An exposed valine, flanked by arginines on a helix near the N terminus, lay in the middle of the site on this target, a ClpA/ClpB-like protein from Actinomycetota. The binder was a 118-residue nanobody. Every structure and outcome below was computed, and none came from a binding measurement.

Target sequence: MFERFTDRARRVVVLAQEQARQMNHNYIGTEHILLGLIAEGEGIAAQVLHDLEIELTAMRADVEQIIGRGKQEPAGYIPFTPRAKKVLEMSHMEAVQLGHSYIGTEHVLLGLVIEHEGVGAQVLERRGAALEDLRARILARLGQRPTVSDEAAGPAQAVIHSLEEENRLLRKEIDRLRRILAYPPLDGQLSDRRLPGESGHE

Starting nanobody: QVQLQESGGGLVQPGGSLRLSCIASGRTFSLQDMGWFRQVPGKERTFVSGILLGSDYTYYVNSVKGRFTISRDRAKNTVYLQMNSLKPEDTAVYYCAAAEELFDFDYWGQGTQVTVSS

Modelled complex:
Amino acid sequence: MFERFTDRARRVVVLAQEQARQMNHNYIGTEHILLGLIAEGEGIAAQVLHDLEIELTAMRADVEQIIGRGKQEPAGYIPFTPRAKKVLEMSHMEAVQLGHSYIGTEHVLLGLVIEHEGVGAQVLERRGAALEDLRARILARLGQRPTVSDEAAGPAQAVIHSLEEENRLLRKEIDRLRRILAYPPLDGQLSDRRLPGESGHE
Amino acid sequence: QVQLQESGGGLVQPGGSLRLSCIASGRTFSLQDMGWFRQVPGKERTFVSGILLGSDYTYYVNSVKGRFTISRDRAKNTVYLQMNSLKPEDTAVYYCAAAEELFDFDYWGQGTQVTVSS
Repeated sequence: MFERFTDRARRVVVLAQEQARQMNHNYIGTEHILLGLIAEGEGIAAQVLHDLEIELTAMRADVEQIIGRGKQEPAGYIPFTPRAKKVLEMSHMEAVQLGHSYIGTEHVLLGLVIEHEGVGAQVLERRGAALEDLRARILARLGQRPTVSDEAAGPAQAVIHSLEEENRLLRKEIDRLRRILAYPPLDGQLSDRRLPGESGHE
Repeated sequence: QVQLQESGGGLVQPGGSLRLSCIASGRTFSLQDMGWFRQVPGKERTFVSGILLGSDYTYYVNSVKGRFTISRDRAKNTVYLQMNSLKPEDTAVYYCAAAEELFDFDYWGQGTQVTVSS
């Protein structure tokens, strides 16, 4: 799910978990993803939200008013809600539609707004942040050669990181396919089998 | 494949300090995240701290914030957990963990015992 995320977008996901933990929630909802975007503070999504005067303290208060706090801090990892997973999937689709090989904070914000039914989108709308305005602001900043490359050294390191992520994914897929081709499913065990002669006799 | 080797556990008095190390070897280029978990006998393994390997961004469970510090030496493929102001409730087996996808920890060390008692 996160293999094409930039370092900054991954930081947003970690911040979303931290926000859920601070509120004693045992789930990561769209509201926590929004709080993570604001808390990250430096990416294109954070810049857009800041231009709209959306501040972390005020937004946490709005979120707490709607969903409350839990009773105790979760002990382990905190799972995403189905709606939050849908936001992350829509973030991937937005990156593809824009011709990007990476998923940045801007794509996560677009995914949140396009999903539009979760608490995160509702709180944004209460603050007067219309989807089309947010999308236009994001696209304008992307056209303005963004100050965020997700790396300190600028766009070249962001591209290098994205290529390293794609390389990792491709290697995992090659290893998976090699196992399938090396061992045919004769008795229901795929991982330890290979096809006679189809492995290329390696 | 990624292999994790922990070290640095032991017995320490309350208020004391201890530093855990975790050396990663193998296909470490593919790792996105590393962290520390702990387990008290008879209870579920719980998260302690993590570090994003791309940016060195660190994160912690609330009970260890301000006392524990996770850090990394990129040249040695080593992650550290500096544990200060240790309390008896920190007594556990500490596990290093690594993930190729964020939060999906597939690689684990053997565990190292940390005991805090007077």

Numbering runs sequentially along each chain and follows no antibody scheme. The valine was the target's V14, with D7, R10, R11, V13, Q17 and E18 around it and loops carrying M1, F2, A75, Y77 and F80 nearby. Each mutant was made from the best design so far, the current lead, and compared with it. All substitutions were in the binder.

Mutant 1 combined F29H in CDR1, Y59F in CDR2 and E100W in CDR3. Y59 had rested on the target's V14 and E18, while E100 only grazed K172 and F29 had no stable partner. The mutant underperformed the starting design in silico. It could not be placed reliably on the target, so the contacts offered no explanation.

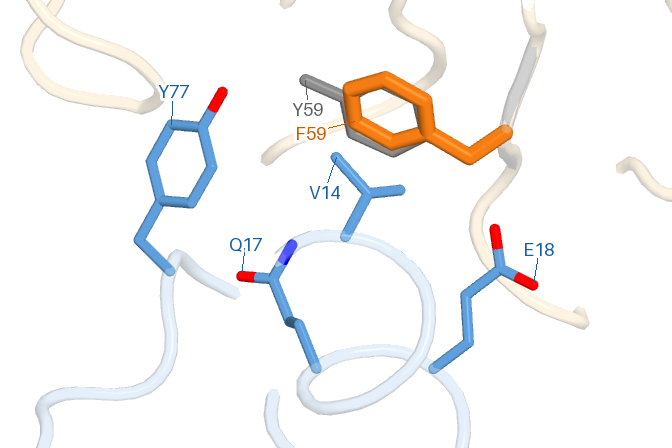
Y59F, overlaid on the earlier pose near V14, Q17, E18 and Y77, with the old side chain gray, the new one orange and target residues blue. Throughout, dashed lines are the polar contacts of just the one model drawn; the text follows the consensus of the predictions, so the two can differ.

Mutant 2 carried F103I alone, replacing a CDR3 ring that lay against the target's V13, V14, Q17 and Y77. It was predicted to bind more tightly and became the current lead. I103 kept V13, V14 and Q17 and reached F80 in place of Y77. As the binder shifted, its D104 picked up Y77 and its framework residues F37 and F47 met G76 and R21, although its Q32 let go of R10. A compact, branched side chain probably fitted this largely hydrophobic patch better than a flat ring.

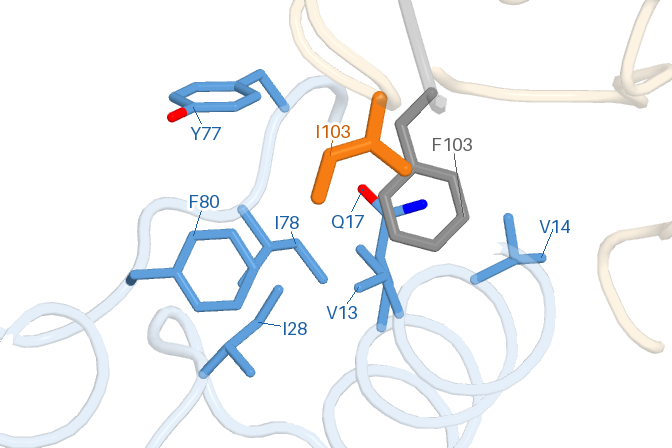
F103I among the target's V13, V14, Q17, Y77 and F80.

Mutant 3 paired S30R in CDR1 with Y57F in CDR2. S30 had no lasting contact, and Y57 leaned on the target's R11. The pair outperformed the current lead in silico, and both were kept. F57 covered V14 as well as R11, R30 touched the target's P196, and the binder's F47 regained a backbone hydrogen bond with A75. Losing the hydroxyl may have helped the ring settle on nonpolar surface, but neither substitution was tested alone.

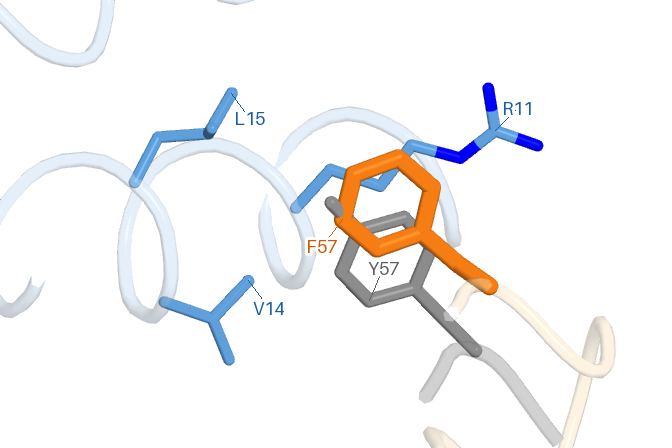
Y57F beside the target's R11, V14 and L15.

Mutant 4 made one substitution, S55D, at a CDR2 serine that hydrogen-bonded to the target's D7. Predicted binding became much tighter, making this the current lead. D55 formed a salt bridge with the target's R11 while staying against D7. Pairing with the arginine apparently outweighed the repulsion between the two aspartates.

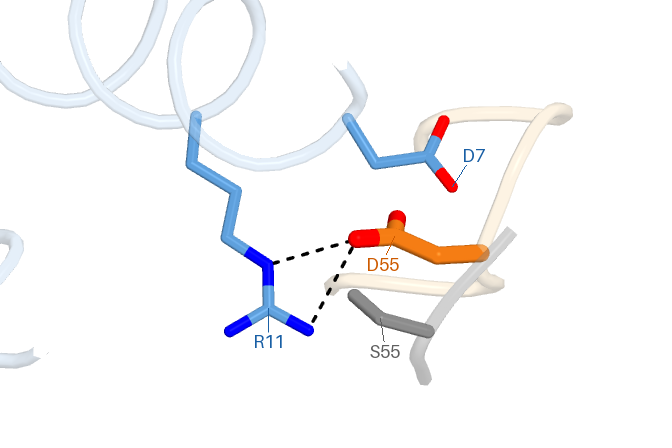
S55D next to the target's D7 and R11.

Mutant 5 brought together Q32M, D55Q and E101K. Q32 had touched the target's F2, D55 had paired with R11, and E101 in CDR3 had hydrogen-bonded to the backbone of M1. This combination was predicted to bind far more weakly, and no dependable pose emerged. Removing two acids and adding a lysine plausibly suited the arginine-bearing site poorly.

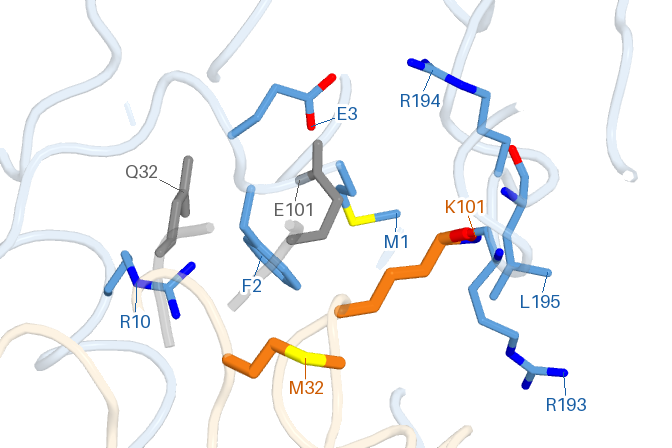
E101K and Q32M, with target residues including M1, F2, E3 and R10.

Mutant 6 contained D55K, D104L and Y107E. D55 had bridged to the target's R11, D104 had rested on Y77, and Y107 had no regular partner. In silico, it underperformed by a wide margin. L104 still met Y77 and K55 still met D7, but the salt bridge disappeared, as did the framework's hold on A75. A lysine beside R11 was a likely liability, though the other substitutions could have contributed.

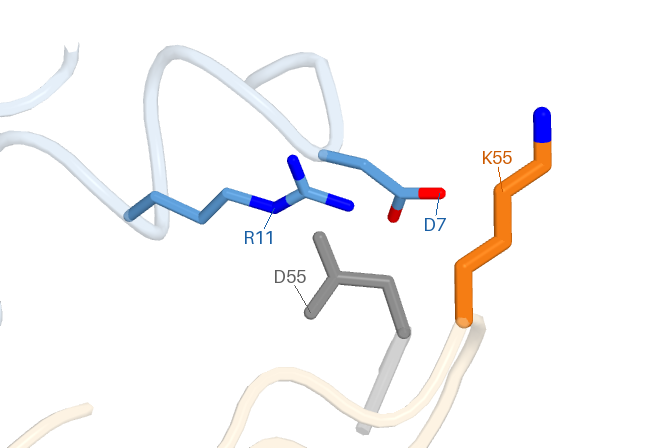
D55K alongside the target's D7 and R11.

Mutant 7 introduced R30K, F57Q and L102Y. R30 by then had no persistent contact, F57 covered the target's R11, V14 and L15, and L102 in CDR3 nestled against F2, R10 and V13. Much weaker binding was predicted, with no trustworthy pose. Glutamine may have been too polar for the patch under position 57, or tyrosine too bulky for the leucine's place.

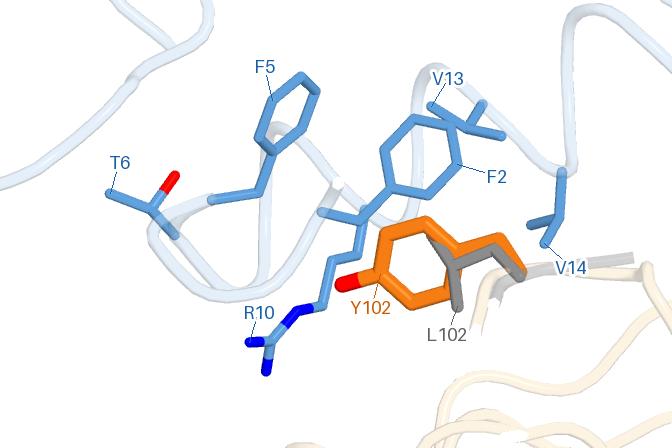
L102Y, superimposed on the earlier pose near the target's F2, R10, V13 and V14.

Mutant 8 joined L52I in CDR2 to two reversions, D55S and I103F. L52 had lain across the target's R10, R11 and V14, D55 had paired with R11, and I103 had touched V14, Q17, Y77 and F80. The mutant heavily underperformed the current lead in silico, and its placement was uncertain. Undoing two individually favorable substitutions could account for that, so little was learned about position 52.

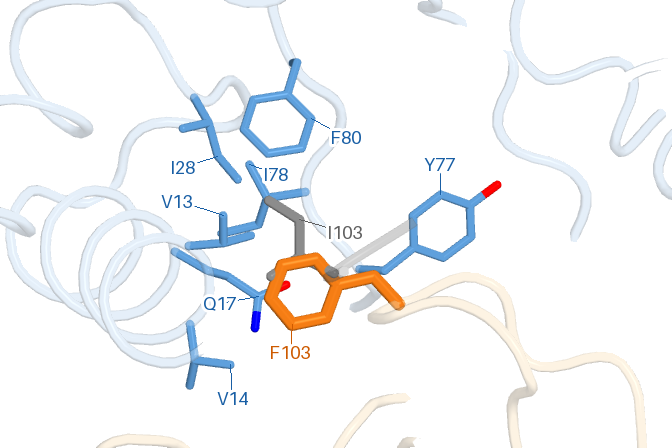
I103F amid the target's V13, V14, Q17, Y77 and F80.

Mutant 9 comprised R30Y, F57I and L102I. R30 had no steady partner, whereas F57 sat on the target's R11, V14 and L15, and L102 on F2, R10 and V13. It was predicted to bind much more weakly and found no convincing pose. Both contact positions stayed hydrophobic, which hinted that shape mattered too, although the tyrosine could not be ruled out.

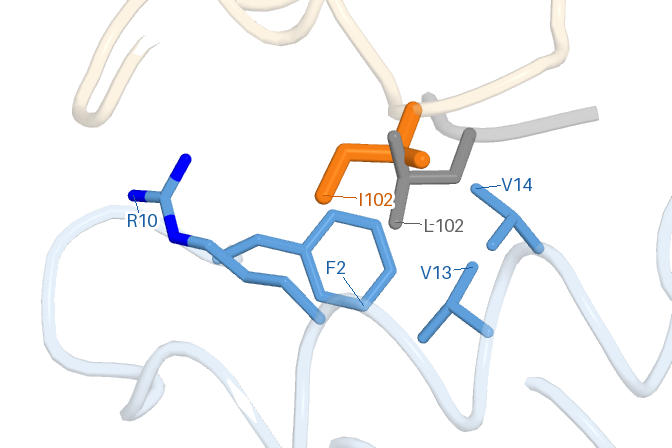
L102I with the target's F2, R10, V13 and V14.

Mutant 10 coupled R27S in CDR1 with L102G. R27 no longer had its initial salt bridge to the target's D175, while L102 filled the space by F2, R10 and V13. Predicted binding weakened sharply. G102 merely brushed F2, and S27 found no partner. The lost leucine packing was the likelier cause.

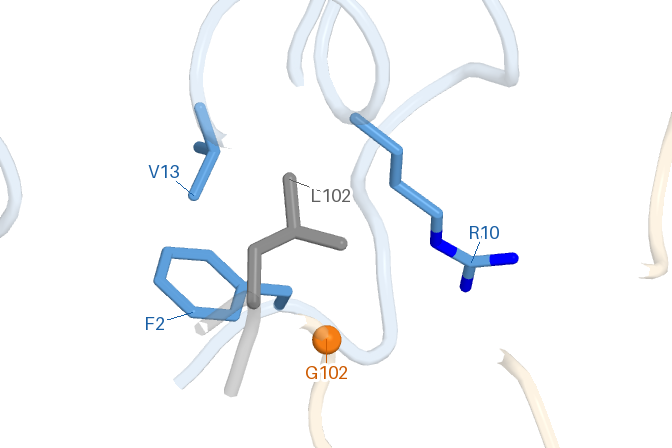
L102G near the target's F2, R10 and V13.

Mutant 11 carried G54N, L102H and D104G. G54 in CDR2 had only skimmed the target's D7, L102 had touched F2, R10 and V13, and D104 had leaned on Y77. The design markedly underperformed in silico. N54 gained a hydrogen bond to D7, but H102 missed V13, G104 hardly reached Y77, and the framework's T46 and F47 left A75. The new bond apparently could not make up for the lost packing.

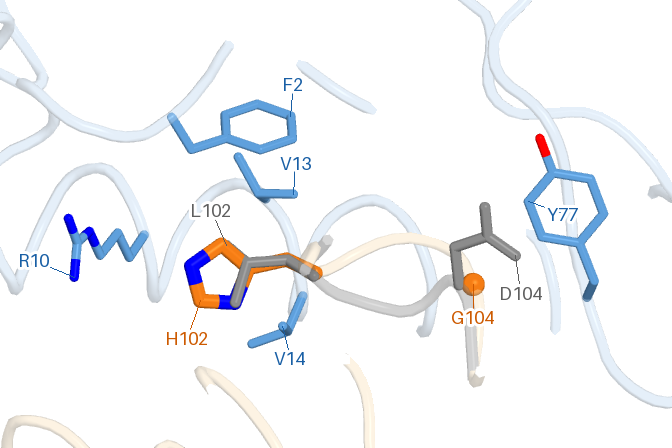
L102H and D104G near F2, R10, V13, V14 and Y77 of the target, with the old binder overlaid on the new pose.

Mutant 12 combined R30S, Q32N and D55S. R30 had no stable contact, Q32 lay against the target's F2, and D55 paired with R11. The prediction was for far weaker binding. N32 hydrogen-bonded to R10 and S55 to D7, but the salt bridge was gone. Given mutant 4, that loss was the most plausible cause.

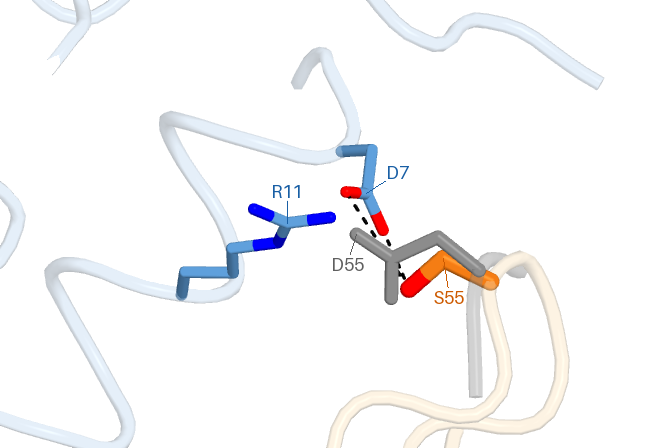
D55S beside the target's D7 and R11.

Mutant 13 combined Q32N, D33E and D56G. Q32 had lain against the target's F2, D33 had just grazed V14, and D56 had no consistent partner. It outperformed the current lead in silico, and all three substitutions were carried forward. N32 again hydrogen-bonded to R10, this time with D55 in place. The binder's E101 added a hydrogen bond to the F2 backbone, and I103 recovered V13. E33 still only grazed V14 and G56 made no steady contact, so the contacts pointed to N32 without isolating it.

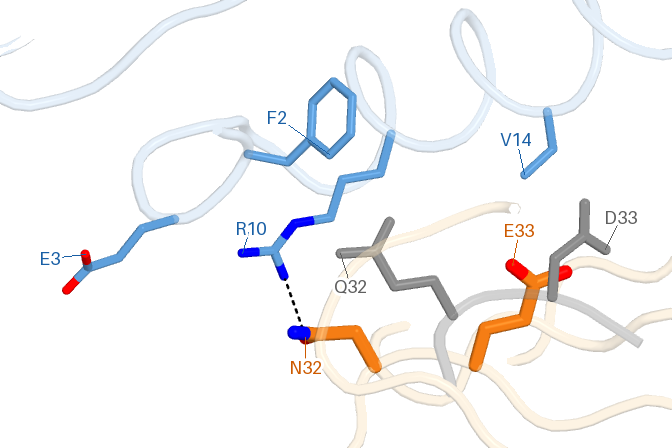
Q32N and D33E near the target's F2, E3, R10 and V14.

Mutant 14 restored three starting residues through R30S, D55S and I103F. R30 had no lasting partner, D55 bridged to the target's R11, and I103 touched V13, V14, Q17, Y77 and F80. It was predicted to bind far more weakly than the current lead. S55 scarcely reached D7 or R11, F103 missed F80, and the binder's D104 slipped off Y77. These losses mirrored the gains of mutants 2 and 4 and probably explained the drop.

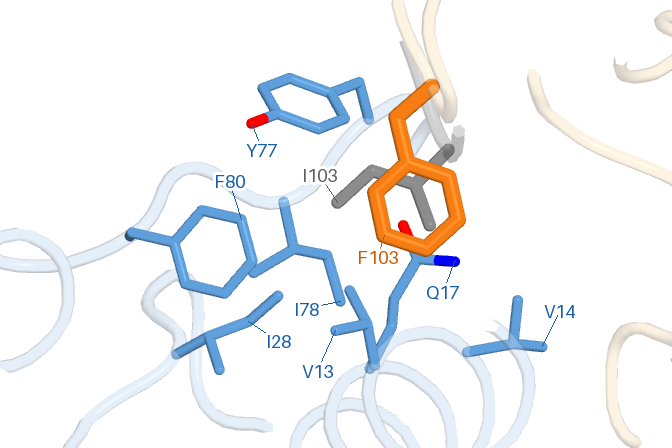
I103F against the target's V13, V14, Q17, Y77 and F80.

Mutant 15 paired Y59L with I103Q. Y59 had rested on the target's V14 and E18, and I103 had spanned V13, V14, Q17, Y77 and F80. This pair underperformed badly in silico. L59 kept the tyrosine's partners and the binder's K65 gained a salt bridge to E18, but Q103 lost both valines. A polar amide was probably a poor match for them, though the smaller residue at 59 may also have cost something.

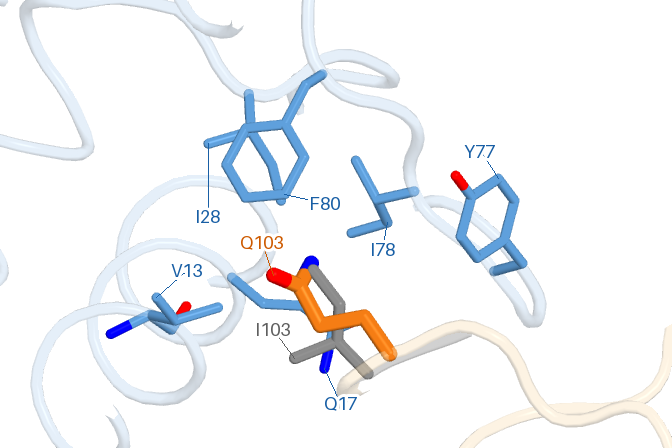
I103Q near V13, Q17, Y77 and F80 of the target, with the old binder superimposed on the new pose.

Mutant 16 carried only F57L, replacing the ring that covered the target's R11, V14 and L15. Predicted binding was much weaker. L57 touched the same residues, but the binder shifted and its I103 came away from V13 and V14. The broad ring seemed to support the whole pose in a way leucine could not.

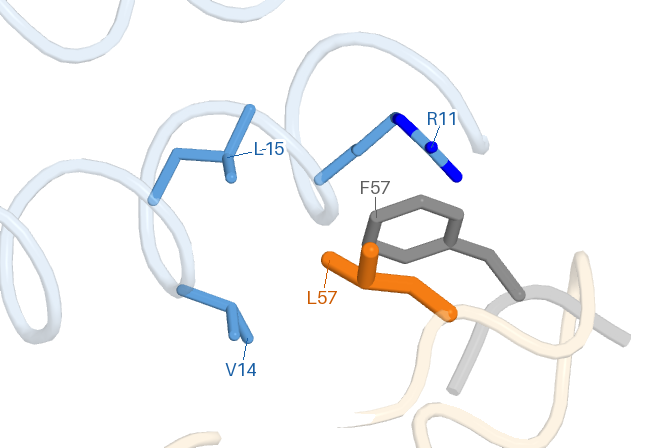
F57L beside the target's R11, V14 and L15.

The best design overall was mutant 13, which carried S30R, Q32N, D33E, S55D, D56G, Y57F and F103I. Its interface was modelled with confidence, and it was predicted to bind much more tightly than the starting nanobody.

Final sequence: QVQLQESGGGLVQPGGSLRLSCIASGRTFRLNEMGWFRQVPGKERTFVSGILLGDGFTYYVNSVKGRFTISRDRAKNTVYLQMNSLKPEDTAVYYCAAAEELIDFDYWGQGTQVTVSS

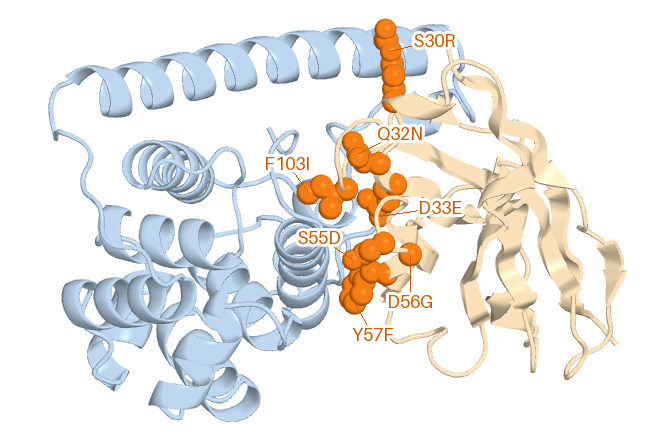
The whole final complex, with the target pale blue, the binder pale orange and side chains that differ from the start as orange spheres.

The predictions favored a binder that covered the target's V13 and V14 with well-fitted hydrophobic side chains and met the nearby arginines with acidic or polar ones. Single substitutions gave the clearest evidence, supporting aspartate at binder position 55 to pair with R11, phenylalanine at 57 over R11, V14 and L15, and isoleucine at 103 between the valines and F80. Leucine at 102, against F2, R10 and V13, was also favored, although it was only ever replaced alongside other residues. Less certain support went to N32 bonding with R10, E101 at the target's N-terminal backbone, L52 and Y59 on V14, D104 on Y77, and the framework against A75.

The predictions disfavored a neutral or positive residue at 55, leucine or other nonaromatic residues at 57, a ring or an amide at 103, and any tested replacement of L102. New hydrogen bonds or salt bridges elsewhere did not rescue mutants that gave up the R11 pairing or the packing on the valines.